Biochemist: The site on this DUF1579 domain-containing protein from Kordiimonadaceae mixes greasy strand surfaces with arginines and loop backbone. How does a 66-residue minibinder cover the grease without stranding the polar groups?

The target sequence: MKQSIKLIWASLFFTMTLPATANDSPYGAPNQSYERFADYAFFRGEWEASITIIRPDGARQDIDAKSRITAFYHGDGQTLQTCFRAPGFFSTSLRAYDSTADLWRAHFLNAQLQRWSGFTIRKVGDTMETLVPGGFSGTEAFDVKTIEQNITDTSFTSNVFRRAHGSDTWVQTYEMRYEKLPENPNGPQC

The starting binder: SPAEKLIDEFMDQAKIDAEKNDDNGVAYFIIIALLNKAKKKSEDEDEEDIKKELEDIRDIIRRLFS

In silico complex, binder last:
Amino acid sequence: MKQSIKLIWASLFFTMTLPATANDSPYGAPNQSYERFADYAFFRGEWEASITIIRPDGARQDIDAKSRITAFYHGDGQTLQTCFRAPGFFSTSLRAYDSTADLWRAHFLNAQLQRWSGFTIRKVGDTMETLVPGGFSGTEAFDVKTIEQNITDTSFTSNVFRRAHGSDTWVQTYEMRYEKLPENPNGPQC
Amino acid sequence: SPAEKLIDEFMDQAKIDAEKNDDNGVAYFIIIALLNKAKKKSEDEDEEDIKKELEDIRDIIRRLFS
């Protein structure tokens, strides 16, 4: 019988999607293979941060210094890097999603001290919660907890808390307020 | 000056405290920013006023690292 199947090849070929338009953002993008990789999409870009100390009596004291934060995804879309810059100060972190533990693991470099430290982060509702285990200082230890919240396209706050070892009471020590800056057209500059 | 020497000692102690504390370094930045401002003030202000400011900074350091 007749073999009039030639047209099937042509129509199948034309229904394939074109390659996605490359949006070659130098700040990267989260990998879409898992939803948690996008947990930090809000942070991607350039930021200015203002810092307020919260004293034990609740008094607020603004720090007369601004800092610049740059955040971007690496090529795997699963690793976010941050760079914190201020006059005479630089630090950086690498934050990678651990699918087995279902959390972000981070390592932080304080360049002034050449000190590495580690912490974990989880998305909790509409917030990101960081746990930074404290070091020991003589006869005591303490933990730090950070909550990024009130997240919009152009702003968020980072609220930082401490507790002494063995305590179940968190006390806020400072707040950072992030305001988005225009991205650098030449890419992230750390 | 005695105030500048005391500020420098606070900076050295802040570095030691930050090396013992496993945070992301922002506490260290806060303290250094406060101490640098105090150092600039010490060029023009009364030494007693600077010492009072350093006591306030000491309380902040204790809170951030304790």

Structural biologist: Every structure and outcome here is computed, not measured, with binding changes reflecting how a model judges each interface. Swaps are in the binder, their contact partners belong to the target, and each variant is compared with the working design, the best so far.

Biochemist: Take R63Y. Arg63, in helix 3, hydrogen-bonds to the backbone of target Ile54 and Gln172 and lies against Arg55 and Pro56. Is binding up, down or flat?

Structural biologist: Up, in the prediction, so this becomes the working design. Tyr63 keeps those contacts, adds packing against Ile54 and Thr173, and bonds through its backbone to Arg162. Binder Asp56 gains a salt bridge with Arg55. The ring probably covers more surface while removing a positive charge beside that arginine.

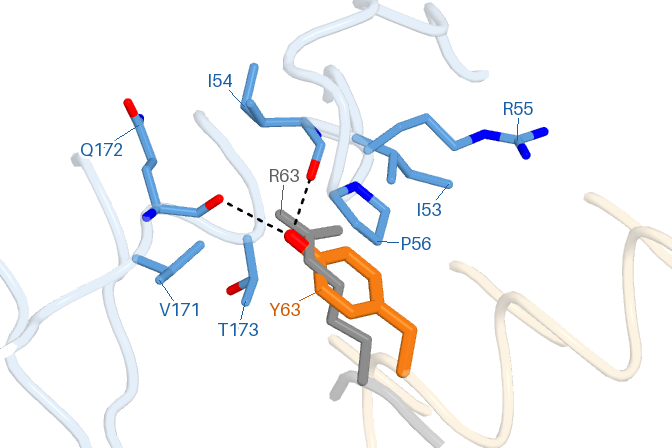
R63Y near target Ile54, Arg55 and Pro56, with the old side chain gray, the new one orange and target residues blue. The close-ups each come from a single predicted structure, whose polar contacts are dashed; the description keeps to bonds found in a majority of the models.

Biochemist: F29I changes a helix 2 residue nestled among target Ile51, Phe84, Ala86 and Phe89. Keep it or drop it?

Structural biologist: Drop it; predicted binding suffers. Ile29 reaches only Phe84 and Ala86, and salt bridges to Arg115 and Asp64 disappear elsewhere. A shorter, branched side chain seems unable to span this patch.

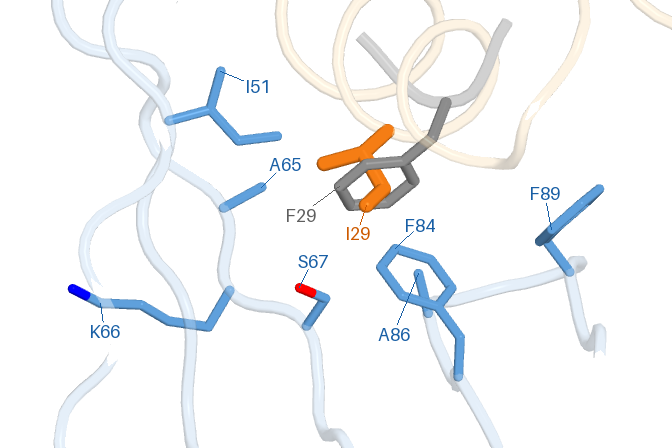
F29I amid target Ile51, Phe84, Ala86 and Phe89.

Biochemist: In V26G+N36V, loop residue Val26 rests on target Tyr174 and Met176, while Asn36 in helix 2 has no lasting partner. What changes?

Structural biologist: The pair boosts modelled binding and is carried forward. The binder repositions, Gly26 bonds through its backbone to Tyr174, and Val36 meets Pro87. Binder Asp23 and Asn24 gain hydrogen bonds to Arg115 and Ser117, respectively. Glycine may free the loop while valine adds nonpolar contact, but their shares cannot be separated.

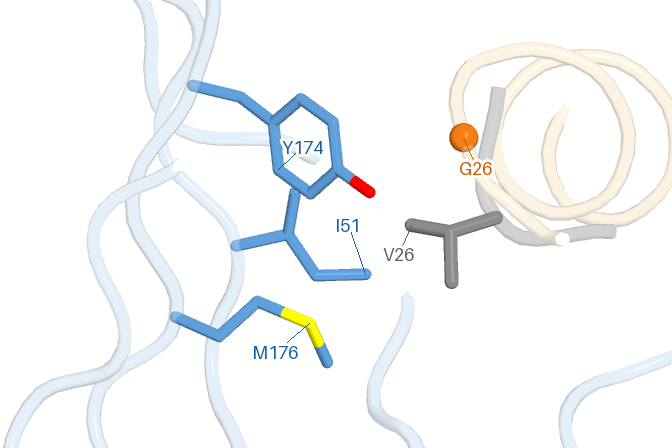
V26G beside target Ile51, Tyr174 and Met176.

Biochemist: A33S alters helix 2 where alanine touches target Pro87. Up, down or flat?

Structural biologist: Flat, as computed, so alanine stays. Ser33 adds a hydrogen bond to the Pro87 backbone, but the binder loop loses its bonds from Asp23 and Asn24. Gain and loss may cancel.

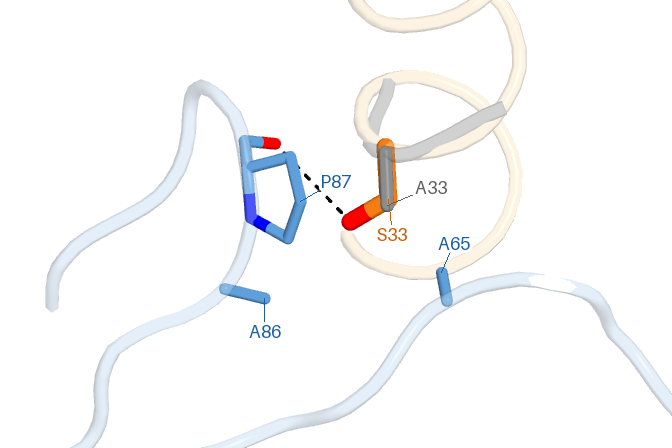
A33S beside target Ala65, Ala86 and Pro87.

Biochemist: Would you keep F10L+N21H+S66N? In helix 1, Phe10 lacks a regular partner and Asn21 touches target Ser137; terminal Ser66 hydrogen-bonds to Arg162.

Structural biologist: No; predicted binding suffers badly. Leu10 remains unengaged, His21 only grazes Arg115 and Phe142, and Asn66 merely brushes Arg162. The backbone bonds from binder Asp23 and Gly26 also vanish. A disturbed loop is plausible, though no single swap can be blamed.

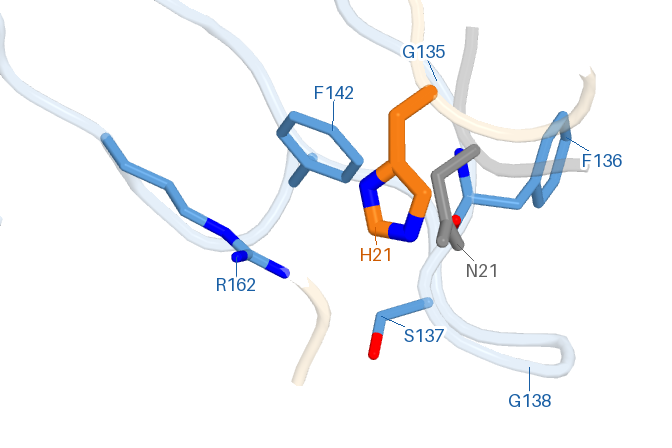
N21H near target Phe136, Ser137 and Phe142.

Biochemist: What does G25S+F29M+I32V do? Gly25 bonds through its backbone to target Tyr174, Phe29 now touches Ile51, Phe84, Phe89, Tyr174 and Met176, and Ile32 lies over Gly88.

Structural biologist: It strengthens predicted binding and becomes the working design. Ser25 retains the backbone bond and adds contact with Phe142, while Val32 stays on Gly88. Met29 spans Ile51, Phe84, Ala86 and Phe89, perhaps because it has the reach isoleucine lacked. Binder Asn24 gains a backbone-to-backbone bond with Gly134. The credit belongs to the set.

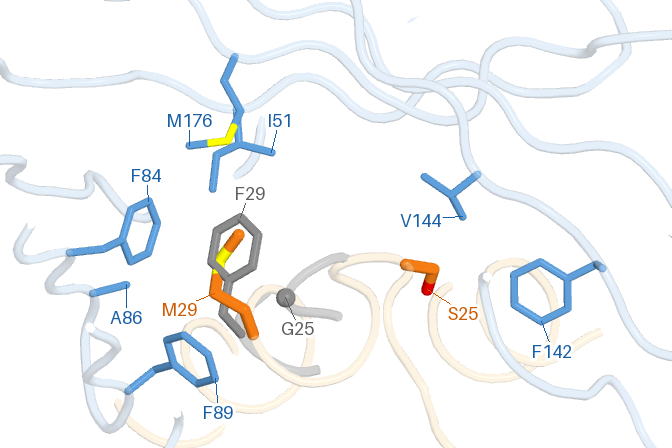
F29M and G25S among target Ile51, Phe84, Phe89 and Phe142.

Biochemist: Now A18I+D23S+A33S. Ala18 in helix 1 touches target Leu113, the Asp23 backbone bonds to Arg115, and Ala33 sits on Pro87. Which way does binding go?

Structural biologist: Sharply down in the model, so it is discarded. The binder sits differently: Ile18 still meets Leu113, Ser23 hardly reaches Phe142, and Ser33 bonds to target Lys66 and Ser67. Binder Asn21 and Asn24 lose their bonds to the backbone of Pro133, Gly134 and Phe136, a likely cost. A33S alone was neutral earlier, which casts some suspicion on the other swaps.

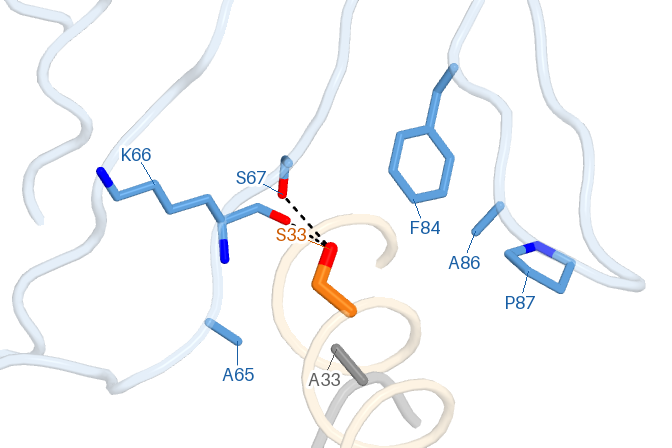
A33S near target Lys66, Ser67 and Pro87.

Biochemist: Keep or drop A18Q+L34F+S66D? Ala18 contacts target Leu113, Leu34 in helix 2 contacts Ile63, and the Ser66 backbone bonds to Ser137 and Arg162.

Structural biologist: Drop it; expected binding falls steeply. The model cannot place this binder reliably, so there are no trustworthy contacts to explain why.

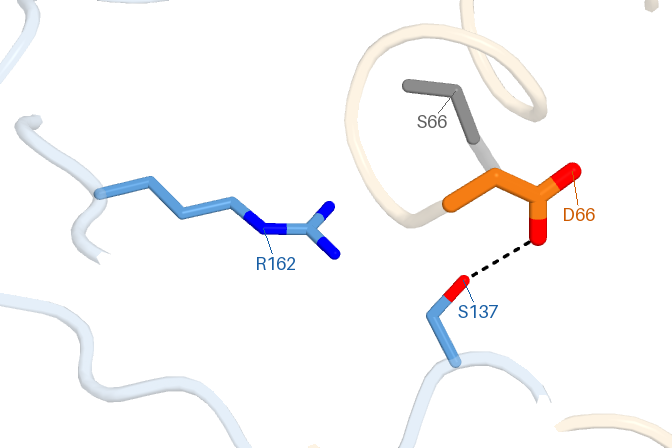
S66D with target Ser137 and Arg162.

Biochemist: And A18I+N21H? Ala18 adjoins target Leu113, while Asn21 lies against Phe136 and pairs with it backbone to backbone.

Structural biologist: It severely erodes predicted binding and is set aside. Ile18 keeps Leu113, but the binder moves and His21 only skims Arg115 and Phe136. Binder Asp22 loses its Arg115 salt bridge, and Asn24 releases Pro133 and Gly134. Added bulk at either position may unseat the loop.

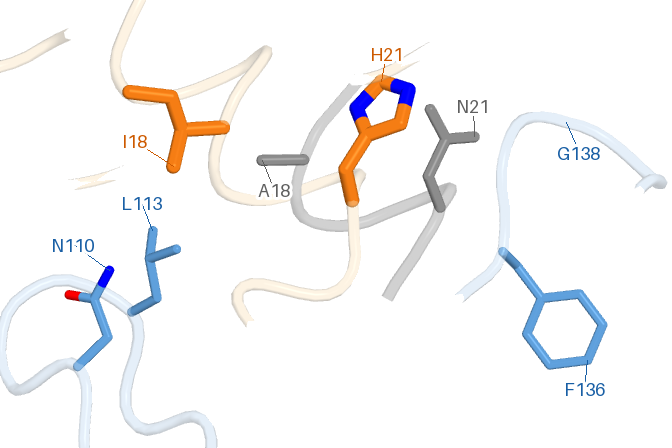
N21H and A18I near target Leu113 and Phe136.

Biochemist: N21Y alone replaces that same partner of target Phe136. Up, down or flat?

Structural biologist: Far down, by prediction, so Asn21 stays. The binder settles into another position, with Tyr21 making only glancing contact with Arg115, Ser137 and Glu140. Binder Asn24 again lets go of Pro133 and Gly134. A ring here probably hinders the close approach that backbone pairing needs.

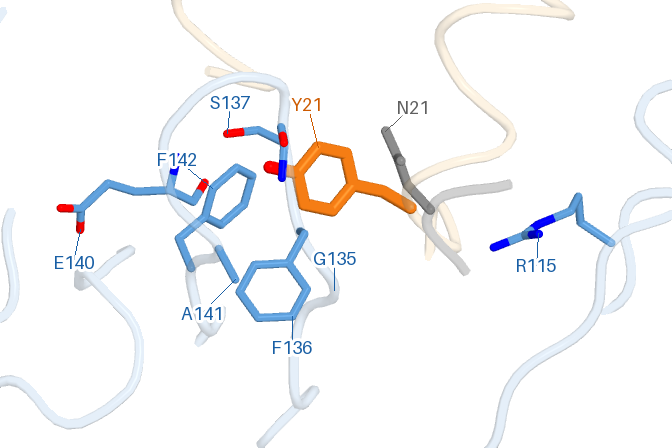
N21Y near target Arg115, Phe136 and Ser137, with the earlier binder overlaid on the variant's pose.

Biochemist: D22P replaces the loop aspartate that forms a salt bridge with target Arg115. Would you keep it?

Structural biologist: I would drop it; modelled binding suffers greatly. Pro22 scarcely meets Arg115 or Ser117, and the neighboring asparagines lose their bonds to the target backbone. Proline removes the charge and restricts the loop's shape, and either could matter.

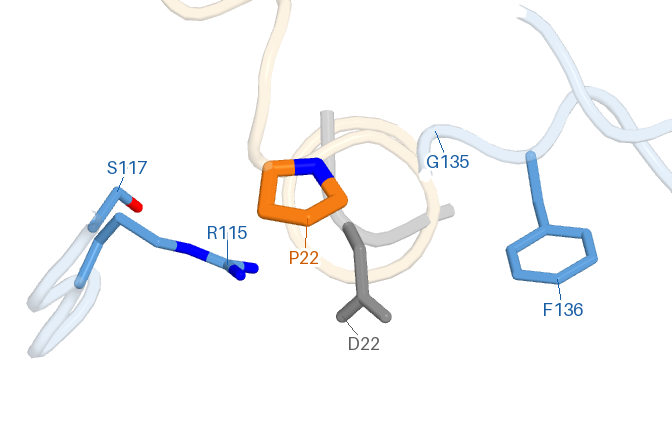
D22P beside target Arg115 and Ser117.

Biochemist: How does S66L affect things? The Ser66 backbone bonds to target Ser137 and Arg162.

Structural biologist: It leaves predicted binding about as is, and serine stays. Leu66 keeps the Ser137 bond but not the one to Arg162. A chain end held through its backbone may depend little on this side-chain difference.

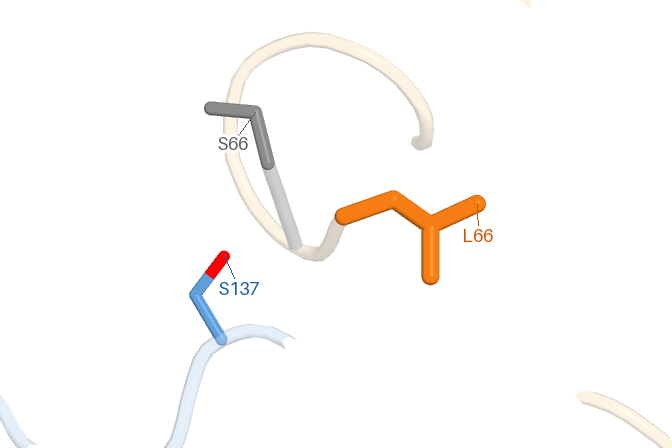
S66L next to target Ser137.

Biochemist: With D23L, the old residue bonds through its backbone to target Arg115. Up, down or flat?

Structural biologist: Down, as modelled, so it is not adopted. Leu23 preserves that bond, yet the binder loses the links from Asn21 to Phe136, Asp22 to Arg115 and Asn24 to Pro133. Aspartate may help shape the loop, a role that its own contact would not reveal.

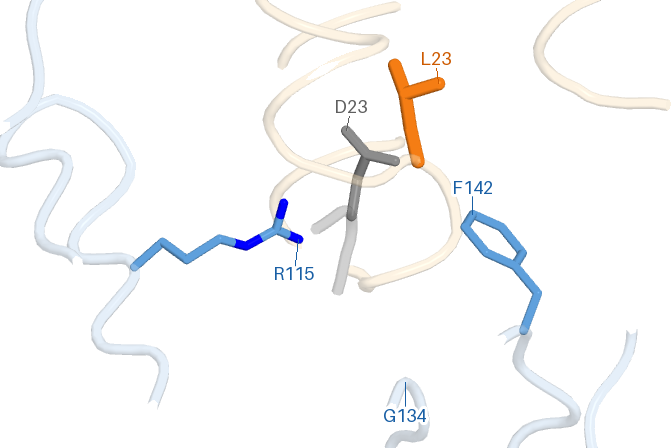
D23L near target Arg115, Gly134 and Phe142.

Biochemist: Keep or drop N21H by itself, where asparagine pairs with target Phe136?

Structural biologist: Drop it; predicted binding weakens. His21 touches Phe142 and makes a backbone bond to Arg115, but the Phe136 pairing goes, along with binder Asn24's hold on Pro133 and Gly134. As with tyrosine, a ring seems to suit this spot poorly. The loss is milder than with A18I included, suggesting that Ile18 added harm there.

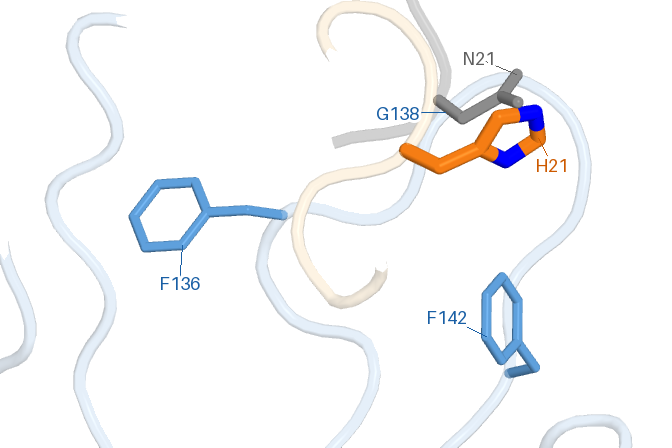
N21H near target Phe136, Gly138 and Phe142.

Biochemist: What about N21H+D22P+I50K? Asn21 holds target Phe136, Asp22 holds Arg115, and Ile50 in helix 3 has no consistent target contact.

Structural biologist: It heavily erodes computed binding and is rejected. His21 again meets Arg115 and Phe142, Pro22 touches Val144, and Lys50 finds no partner. Binder Asn24 loses Pro133 and Gly134. This fits the separate losses from N21H and D22P, leaving the effect of I50K unknown.

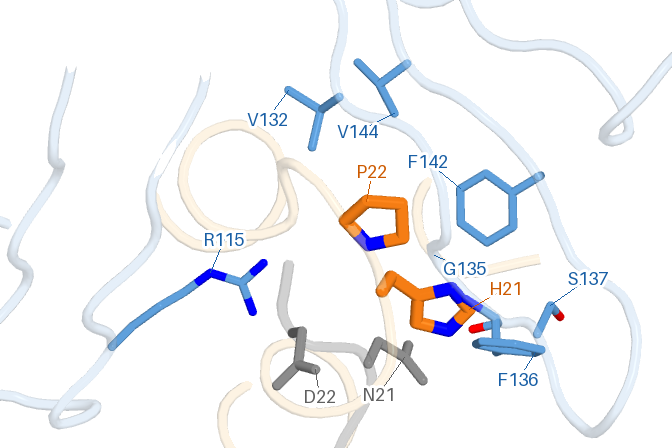
D22P and N21H near target Arg115, Phe136 and Val144, with the earlier binder overlaid on the variant's pose.

Biochemist: Which design comes out best?

Structural biologist: The one carrying G25S+V26G+F29M+I32V+N36V+R63Y. It is predicted to bind far better than the start, with a confidently modelled interface.

Its sequence: SPAEKLIDEFMDQAKIDAEKNDDNSGAYMIIVALLVKAKKKSEDEDEEDIKKELEDIRDIIRYLFS

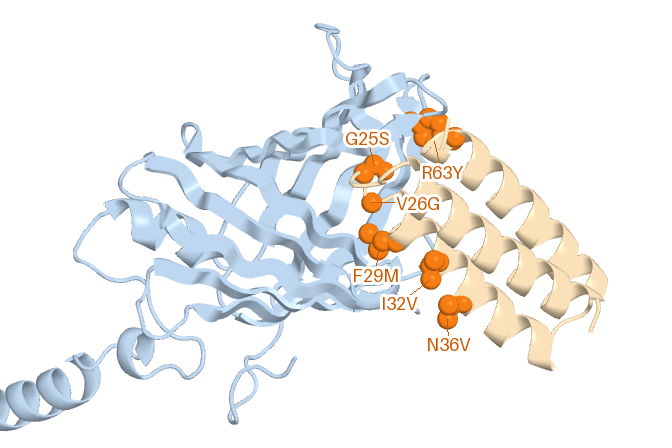
The final complex, with the target pale blue, the binder pale orange and side chains that differ from the start as orange spheres.

Biochemist: So what does this target want from a binder?

Structural biologist: The predictions favor a compact polar stretch, binder Asn21, Asp22, Asp23 and Asn24, that engages target Arg115 and the backbone from Pro133 to Phe136. Ser25 and Gly26 follow it, though each was adopted only in combination.

Along helix 2, they favor a long hydrophobic side chain at binder 29, reaching target Ile51, Phe84 and Phe89, with Ile30 and Leu34 against target Ile63 and small nonpolar residues at 32, 33 and 36 over Pro87 and Gly88. Tyrosine at binder 63 suits target Ile53 through Pro56. Binder Lys37 and Lys41 pair with target Asp64, and Asp59 with Arg55, although those positions are untested.

The predictions disfavor rings at binder 21, proline at 22, leucine at 23, isoleucine at 29 and probably extra bulk at 18. Above all, avoid buying a new local contact at the cost of the loop's hydrogen bonds to the target backbone.